Remodelling a nanobody interface with acetolactate synthase

The starting design is a 121-residue nanobody that lies against the strands and adjoining loops of acetolactate synthase from Marivivens, using its framework as well as its CDR loops. Structures and binding effects alike are computed predictions, and none is measured. Numbering runs sequentially along each chain and follows no antibody scheme.

Target sequence: MPSGLSVTLHEVIAEEGLTRFRFIAPAIADLDYADVSADIATLCETVAIPSLDEGVEQVVISLSAEIVPFGETAPEITQFFDPFVIEDGRCMWEPF

Starting design: QVQLVESGGGLVQAGGSLRLSCAASGFTLGGGMVWWYRQAPGKEREWVAAIIISSGSTWYADSVKGRFTISRDNAKNTVYLQMNSLKPEDTAVYYCNVQPLGGGEKVSEYWGQGTQVTVSA

Computed backbone of the complex, before any changes:
């Protein structure tokens, strides 16, 4: 990863027109978003894009310091989320 | 004390309307994405609408597009889901979820406890 961060893909949730790629990265517990934003974009391009089903137009990449089951609140666990729109096989950070 | 509280659910006849509210306390929604999910009995939780609070950008699942509208009121620290032309298949527990977008603070996502919507034929 650009920051040297170690990440593991934990879960992929395929929803209507949207796929969530959920990664575990224990080291982010001590980091801020600015430290990992490039890593998140890299994960979208290198992991999400090759794995997408046809017709998926949106991706959400998440990093979590520990496993948190989807649908549960864990306020002491550091997490970062970024949405992307997929255009021409590329991840475009959702906007502006 | 950080929490999300959904309200506005209830029983309504098909073709009717409801407005759900998601109010945050203990933090400001202004740095996040707010999602509405729903879960019917025996089914997986599915997204229906989302908004980026800072920009106001919105998007919707195909099953609710044109019928549901997500909006925000930053002064009240609240997000709304206006549900029109309701169908029995919209019956579910509706949850709001805040996913933090970028920023210098350690934050995590939050889920509300849900509000029941029941649409009768």
């Amino acid at each position: 990863m650009p920051s040297g961060l170690s990440v593991t893909l934990h879960e992929v949730i395929a929803e209507e027109g949207l796929t969530r790629f959920r990664f575990i990265a224990p080291a982010i517990a001590d980091l801020d978003y600015a430290d990992v934003s490039a890593d998140i974009a890299t994960l979208c391009e290198t992991v999400a894009i090759p794995s997408l089903d046809e017709g998926v137009e949106q991706v959400v990449i998440s990093l979590s310091a520990e496993i948190v089951p989807f649908g549960e609140t864990a306020p002491e666990i550091t997490q970062f989320f970024d949405p992307f729109v997929i255009e021409d096989g590329r991840c475009m950070w959702e906007p502006f | 004390q950080v929490q999300l509280v959904e309200s506005g659910g209830g029983l309504v006849q098909a073709g009717g309307s409801l407005r759900l509210s998601c109010a945050a306390s203990g933090f400001t929604l202004g740095g996040g994405m707010v999602w509405w999910y729903r879960q019917a009995p025996g089914k997986e939780r599915e997204w229906v609408a989302a908004i980026i609070i800072s920009s106001g950008s919105t998007w919707y699942a195909d099953s609710v597009k044109g019928r549901f509208t997500i909006s925000r009121d930053n002064a009240k620290n609240t997000v709304y889901l206006q549900m029109n032309s309701l169908k029995p298949e919209d019956t579910a527990v509706y949850y709001c979820n805040v996913q933090p977008l970028g920023g210098g603070e350690k934050v995590s996502e939050y889920w509300g406890q849900g509000t029941q919507v029941t649409v009768s034929a």

The binder's Trp35, Tyr37 and Trp47 cover a patch formed by the target's Glu15, Leu18, Arg20 and Val60, while CDR3 follows the target from Thr73 to Pro83. Each mutant carries one replacement in the binder and is compared with the incumbent, the best design so far.

The first mutant is E109I. In CDR3, Glu109 rests on the target's Phe81 and hydrogen-bonds to Gln79 through a backbone group. The predicted effect on binding is severely detrimental. No reliable pose emerges, which suggests that a hydrophobic side chain cannot stand in for the glutamate.

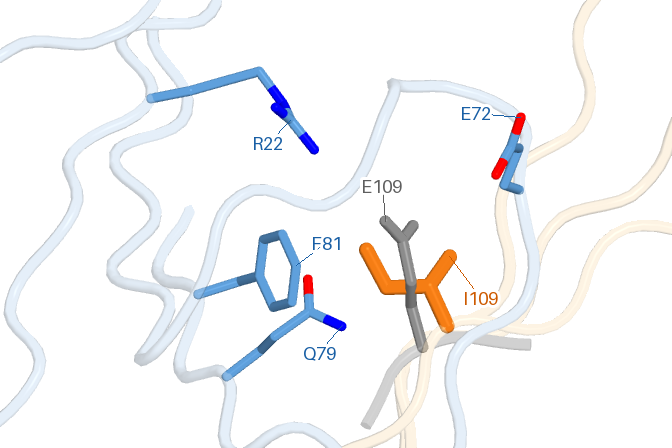
E109I near the target's Arg22, Gln79 and Phe81, with the old side chain gray, the new one orange and target residues blue. Here and below, any dashes link polar atoms that lie close in one sampled model; the discussion ignores those that don't recur across predictions.

G103T alters a CDR3 glycine that only grazes the target's Tyr33. This variant is predicted to perform on par with the incumbent. The threonine finds no lasting partner, so it apparently adds little to the interface.

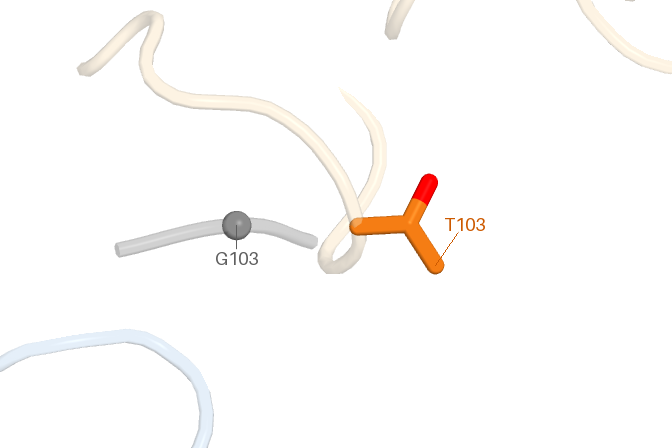
G103T, with no target residue close enough to be drawn.

S108R replaces a CDR3 serine that lies against the target's Pro75 and hydrogen-bonds to the backbone of Ala74 and Pro75. The replacement likely disfavors complex formation. The mutant cannot be placed with confidence, perhaps because arginine is too long to sit so close to this loop.

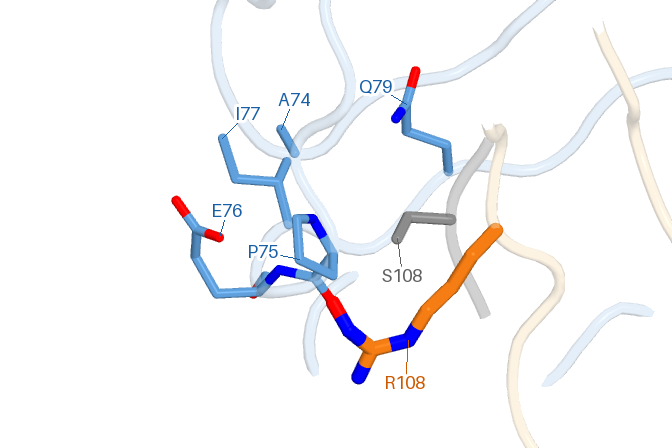
S108R beside the target's loop from Ala74 to Ile77.

M33A shortens a CDR1 side chain that leans on the target's Pro83. With it, contact with the target should weaken. Alanine hardly reaches the proline, and the binder's Gln99 and Pro100 lose their contacts with the target's Arg20 and Phe81, respectively. Some contacts form elsewhere, but methionine's nonpolar bulk seems to help seat this region.

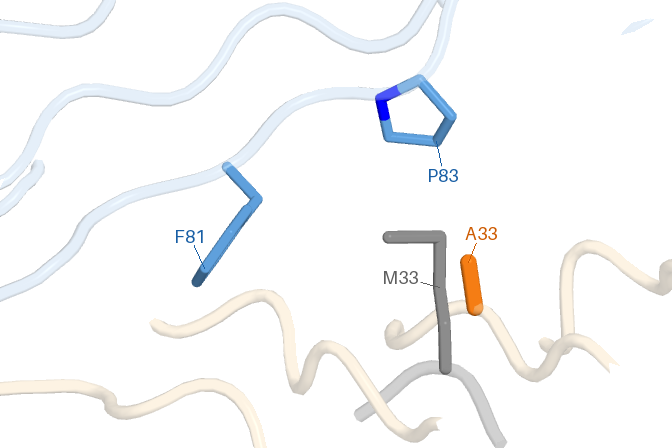
M33A near the target's Phe81 and Pro83.

Q99R changes a CDR3 glutamine that hydrogen-bonds to the target's Arg20 and touches Phe81. Its computed effect on binding is neutral. The arginine forms a salt bridge with the target's Asp82, bonds to the backbone of Phe81 and lies against Phe81 and Pro83. However, the bond to Arg20 disappears and the binder's Trp35 trades Leu18 and Arg20 for other partners, so gains and losses may cancel.

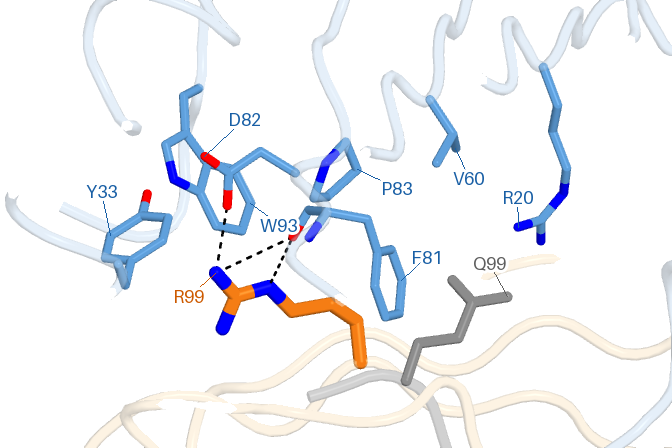
Q99R among the target's Arg20, Phe81, Asp82 and Pro83.

E109H returns to the glutamate that meets the target's Gln79 and Phe81. In the prediction, this variant performs far worse than the incumbent. It has no dependable pose, suggesting that a polar ring is no substitute for the carboxylate.

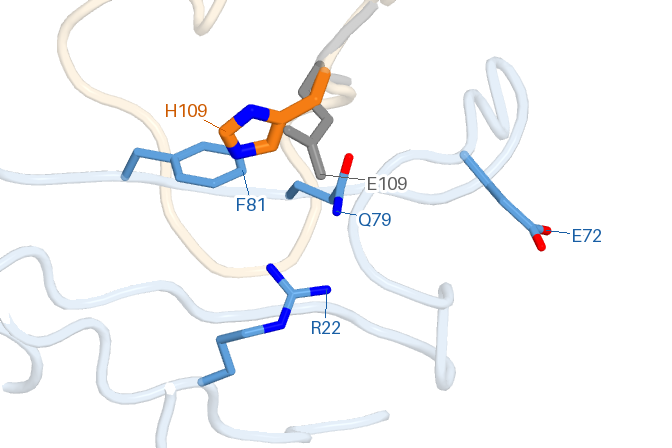
E109H laid onto the earlier design's pose, near the target's Arg22, Gln79 and Phe81.

W59F acts on a CDR2 tryptophan that hydrogen-bonds to the target's Gln58 and rests against Gln58 and Glu94. It likely hinders complex formation. Phenylalanine still touches Gln58, but no longer meets Glu94 and lacks the indole nitrogen needed for the hydrogen bond. The loss of that bond is a plausible cause, although contacts also shift in CDR3 and the framework.

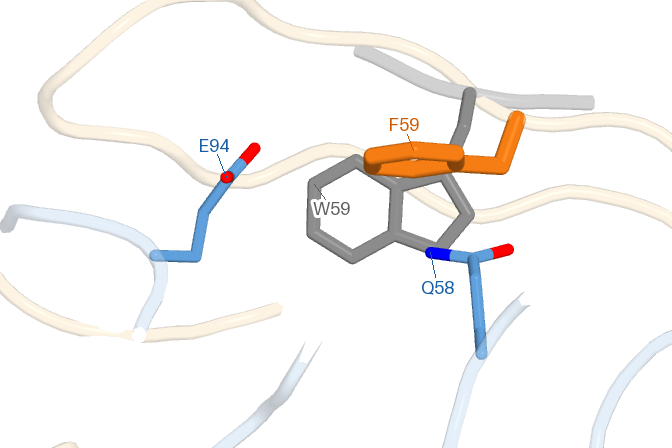
W59F beside the target's Gln58 and Glu94.

I52Y enlarges a CDR2 residue that just brushes the target's Glu94. Contact with the target should remain about as strong as before. The tyrosine settles against the target's Pro95, a contact that may be too peripheral to matter.

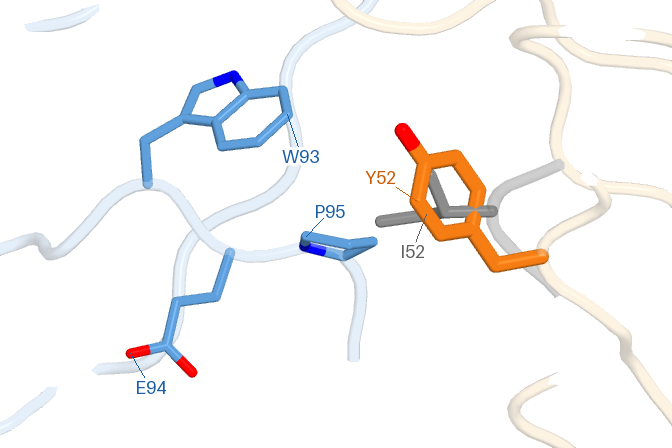
I52Y near the target's Trp93, Glu94 and Pro95.

E109T puts a small hydroxyl-bearing residue in place of the glutamate at the target's Gln79 and Phe81. The modelled effect on binding is strongly detrimental. Again no trustworthy pose results, so hydrogen-bonding capacity alone appears insufficient.

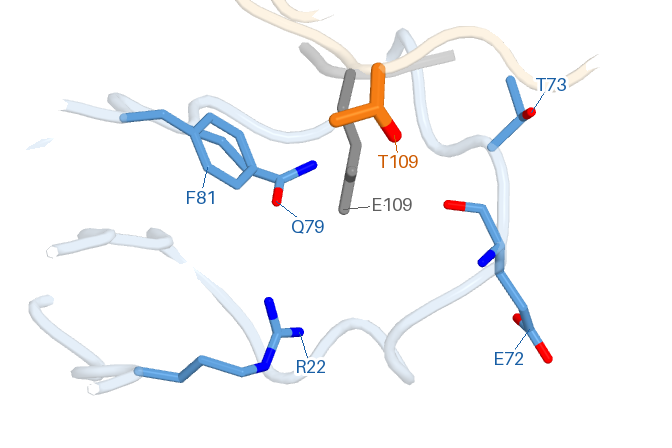
E109T near the target's Arg22, Glu72, Gln79 and Phe81.

V107D changes a CDR3 valine whose backbone pairs with that of the target's Gln79. The variant is expected to perform worse than the incumbent. The pairing survives and the binder's Glu109 gains a salt bridge with the target's Arg20, but the binder's Tyr37, Trp47 and Gln99 lose hydrogen bonds to Glu15, Glu16 and Arg20, respectively. Aspartate is poorly suited to extended backbone and may shift the whole interface.

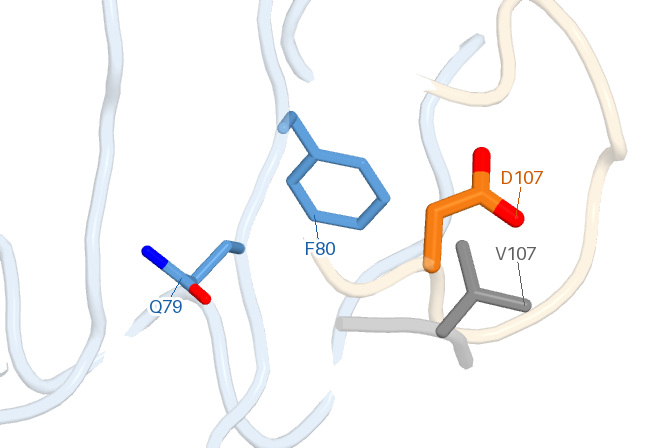
V107D beside the target's Gln79 and Phe80.

W59T revisits the tryptophan that contacts the target's Gln58 and Glu94. It likely favors complex formation, and the mutant becomes the incumbent. Threonine retains a hydrogen bond to Gln58, and the target's Phe96 now rests against the binder's Thr59, Trp35 and Ala50. The smaller residue seems to open room for this ring while preserving the polar contact that phenylalanine lacks.

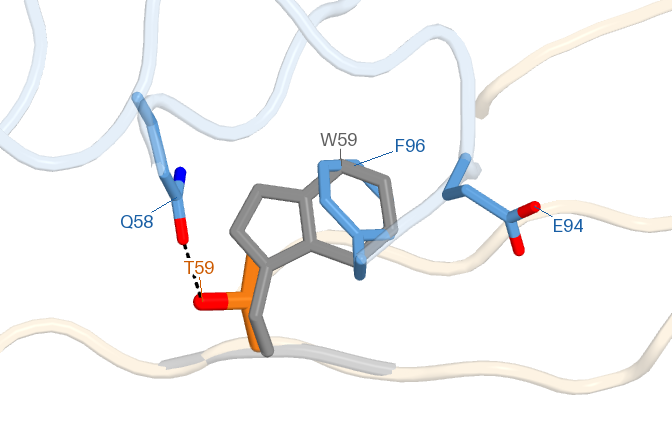
W59T with the target's Gln58, Glu94 and Phe96.

On this background, E109F substitutes an aromatic ring for the glutamate that still meets the target's Gln79 and Phe81. Contact with the target should weaken sharply. The pose becomes uncertain, and any stacking with Phe81 apparently fails to compensate for the missing acid.

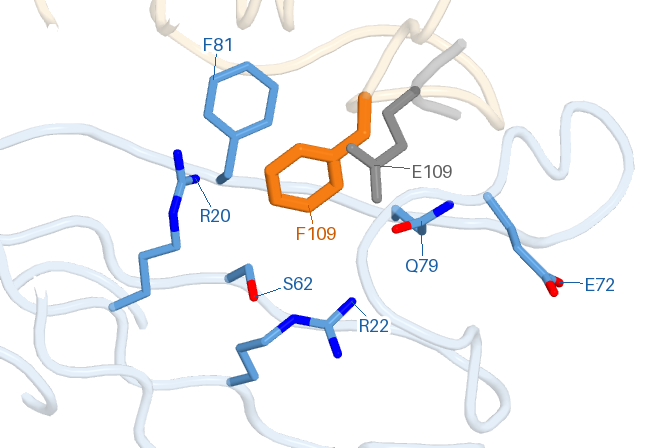
E109F near the target's Arg20, Arg22, Gln79 and Phe81.

E109H is next applied alongside Thr59, again replacing the glutamate beside the target's Gln79 and Phe81. Its predicted effect on binding is highly detrimental. As before, no reliable placement is found, so the change in CDR2 does not appear to relax the demands on this position.

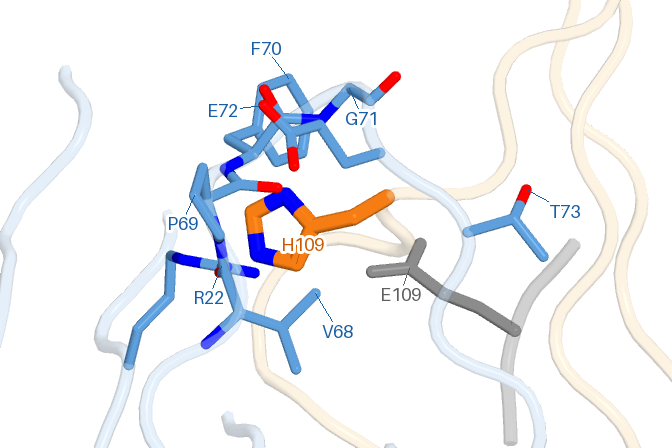
E109H laid onto the earlier design's pose, near the target's Arg22 and its residues Val68 to Thr73.

E109D shortens the same side chain, at the target's Gln79 and Phe81, by one methylene group. The variant is computed to perform about as well as the incumbent, which is retained. Aspartate hydrogen-bonds to Gln79 and pairs its backbone with the target's Ala74, while the binder's Pro100 and Gly102 make backbone bonds with Phe81. Since only the acidic replacement is tolerated, the position probably needs negative charge, plausibly because the target's Arg20 and Arg22 lie nearby.

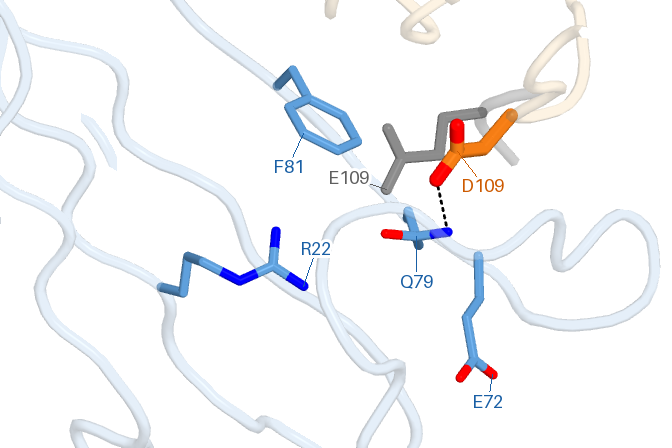
E109D near the target's Arg22, Glu72, Gln79 and Phe81.

Q99D places an acid where glutamine bonds to the target's Arg20 and touches Phe81. It likely disfavors complex formation to a large degree. No credible pose remains, despite the prospect of pairing with Arg20. Glutamine and arginine both serve here, so aspartate may be too short, or may be repelled by the target's Asp82.

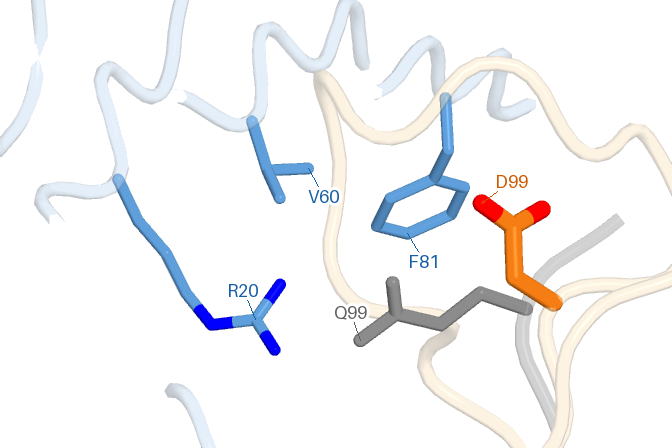
Q99D laid onto the earlier design's pose, near the target's Arg20, Val60 and Phe81.

V107T gives a hydroxyl to the residue whose backbone pairs with the target's Gln79. Contact with the target should strengthen, and the incumbent now carries W59T/V107T. The pairing persists, and the binder's Glu109 gains a salt bridge with the target's Arg22. Unlike aspartate, threonine is uncharged and keeps valine's branched, strand-favoring shape, although its own contacts do not explain the gain.

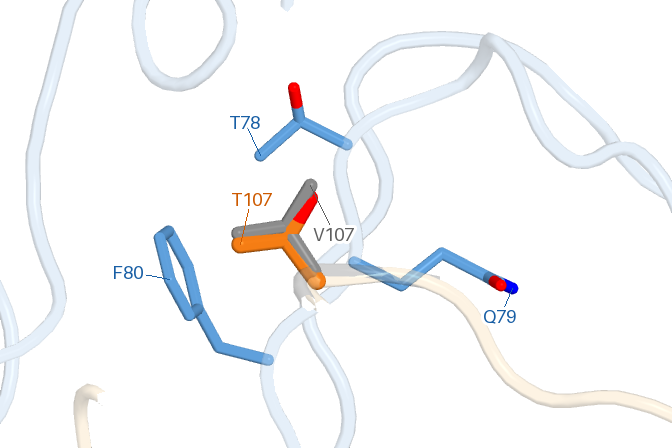
V107T beside the target's Thr78, Gln79 and Phe80.

E105P replaces a CDR3 glutamate that has no consistent contact with the target. The predicted effect on binding is favorable, and Pro105 is carried forward. It lies against the target's Asp30 and Leu31, and the binder's Gly103 forms a backbone bond with the target's Tyr33, though the binder's Ser108 releases Pro75 and Ile77. Proline may hold the loop in a suitable turn, and removing a negative charge near Asp30 and Asp32 could also help.

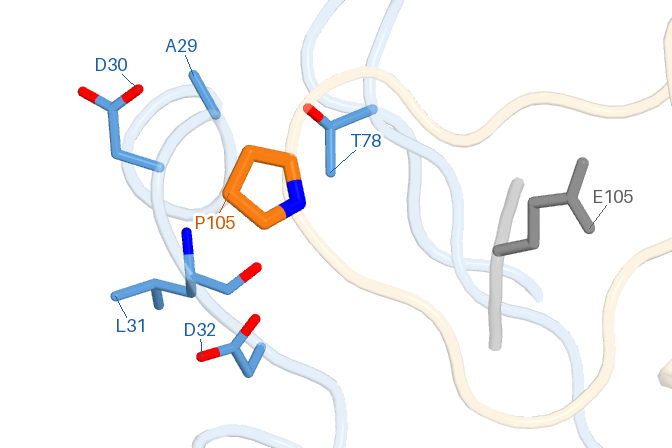
E105P, with the old binder laid onto the new pose, near the target's Asp30, Leu31 and Asp32.

P105Y exchanges that proline, resting on the target's Asp30 and Leu31, for a large aromatic residue. The variant is predicted to perform far worse than the incumbent. Tyrosine makes no sustained contact, and the bond from the binder's Gly103 to the target's Tyr33 is lost. Because tyrosine is also uncharged, proline's benefit probably owes more to its shape than to charge removal.

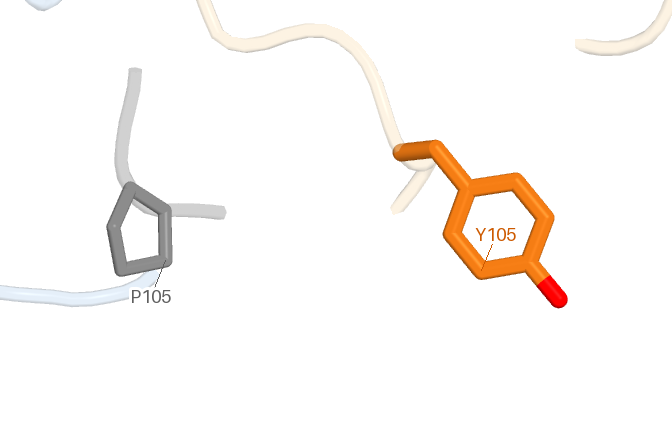
P105Y, with the old binder laid onto the new pose and no target residue close enough to be drawn.

P100N replaces a CDR3 proline that sits against the target's Phe81. It likely works against complex formation. Asparagine keeps that contact and adds a hydrogen bond to the Phe81 backbone, but the binder's Gly103 and Glu109 lose their bonds to the target's Tyr33 and Gln79, respectively. The proline's rigidity may organize the rest of the loop.

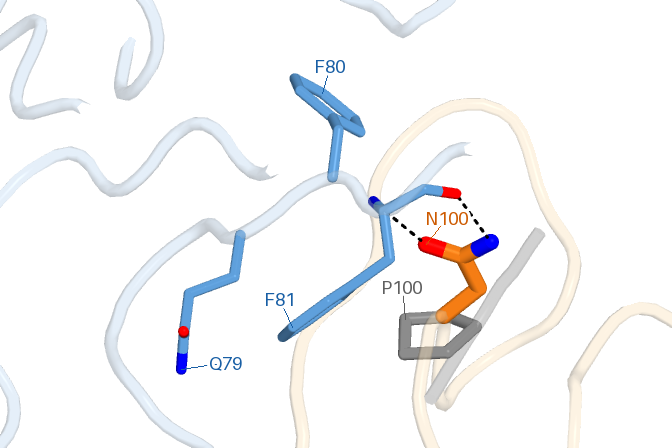
P100N beside the target's Gln79, Phe80 and Phe81.

The best design overall is W59T/E105P/V107T, which is predicted to bind far better than the starting design and has a confidently modelled interface.

Final design: QVQLVESGGGLVQAGGSLRLSCAASGFTLGGGMVWWYRQAPGKEREWVAAIIISSGSTTYADSVKGRFTISRDNAKNTVYLQMNSLKPEDTAVYYCNVQPLGGGPKTSEYWGQGTQVTVSA

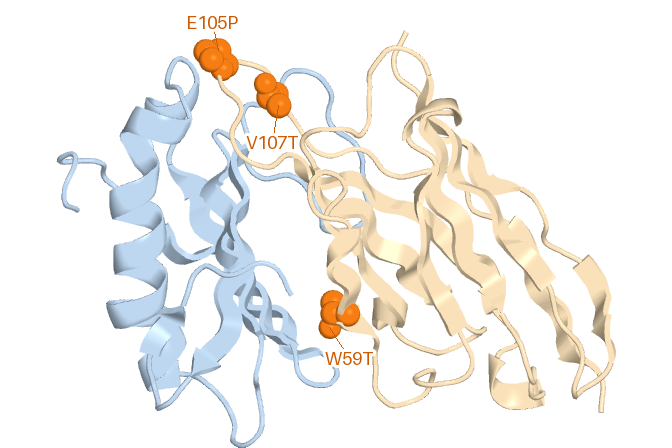
The whole final complex, with the target pale blue, the binder pale orange and the side chains that differ from the start as orange spheres.

The predictions favor a binder that keeps Trp35, Tyr37 and Trp47 over the target's Glu15, Leu18 and Arg20, and Tyr110 and Trp111 along its loop from Phe70 to Pro75, although these binder residues are not varied here. Among the tested binder positions, 109 needs an acid near the target's Gln79 and Arg22, and 99 suits a long polar side chain beside Phe81. A small hydrogen-bonding residue at 59 engages the target's Gln58 and admits Phe96, while threonine suits the backbone pairing of 107 with Gln79. Prolines at 100 and 105 appear to shape CDR3, and methionine at 33 covers the target's Pro83. Positions 52 and 103 tolerate the replacements tried, without benefit. The predictions argue most strongly against removing the acid at 109, or placing aspartate at 99 or tyrosine at 105. They also disfavor alanine at 33, phenylalanine at 59, asparagine at 100, aspartate at 107 and arginine at 108.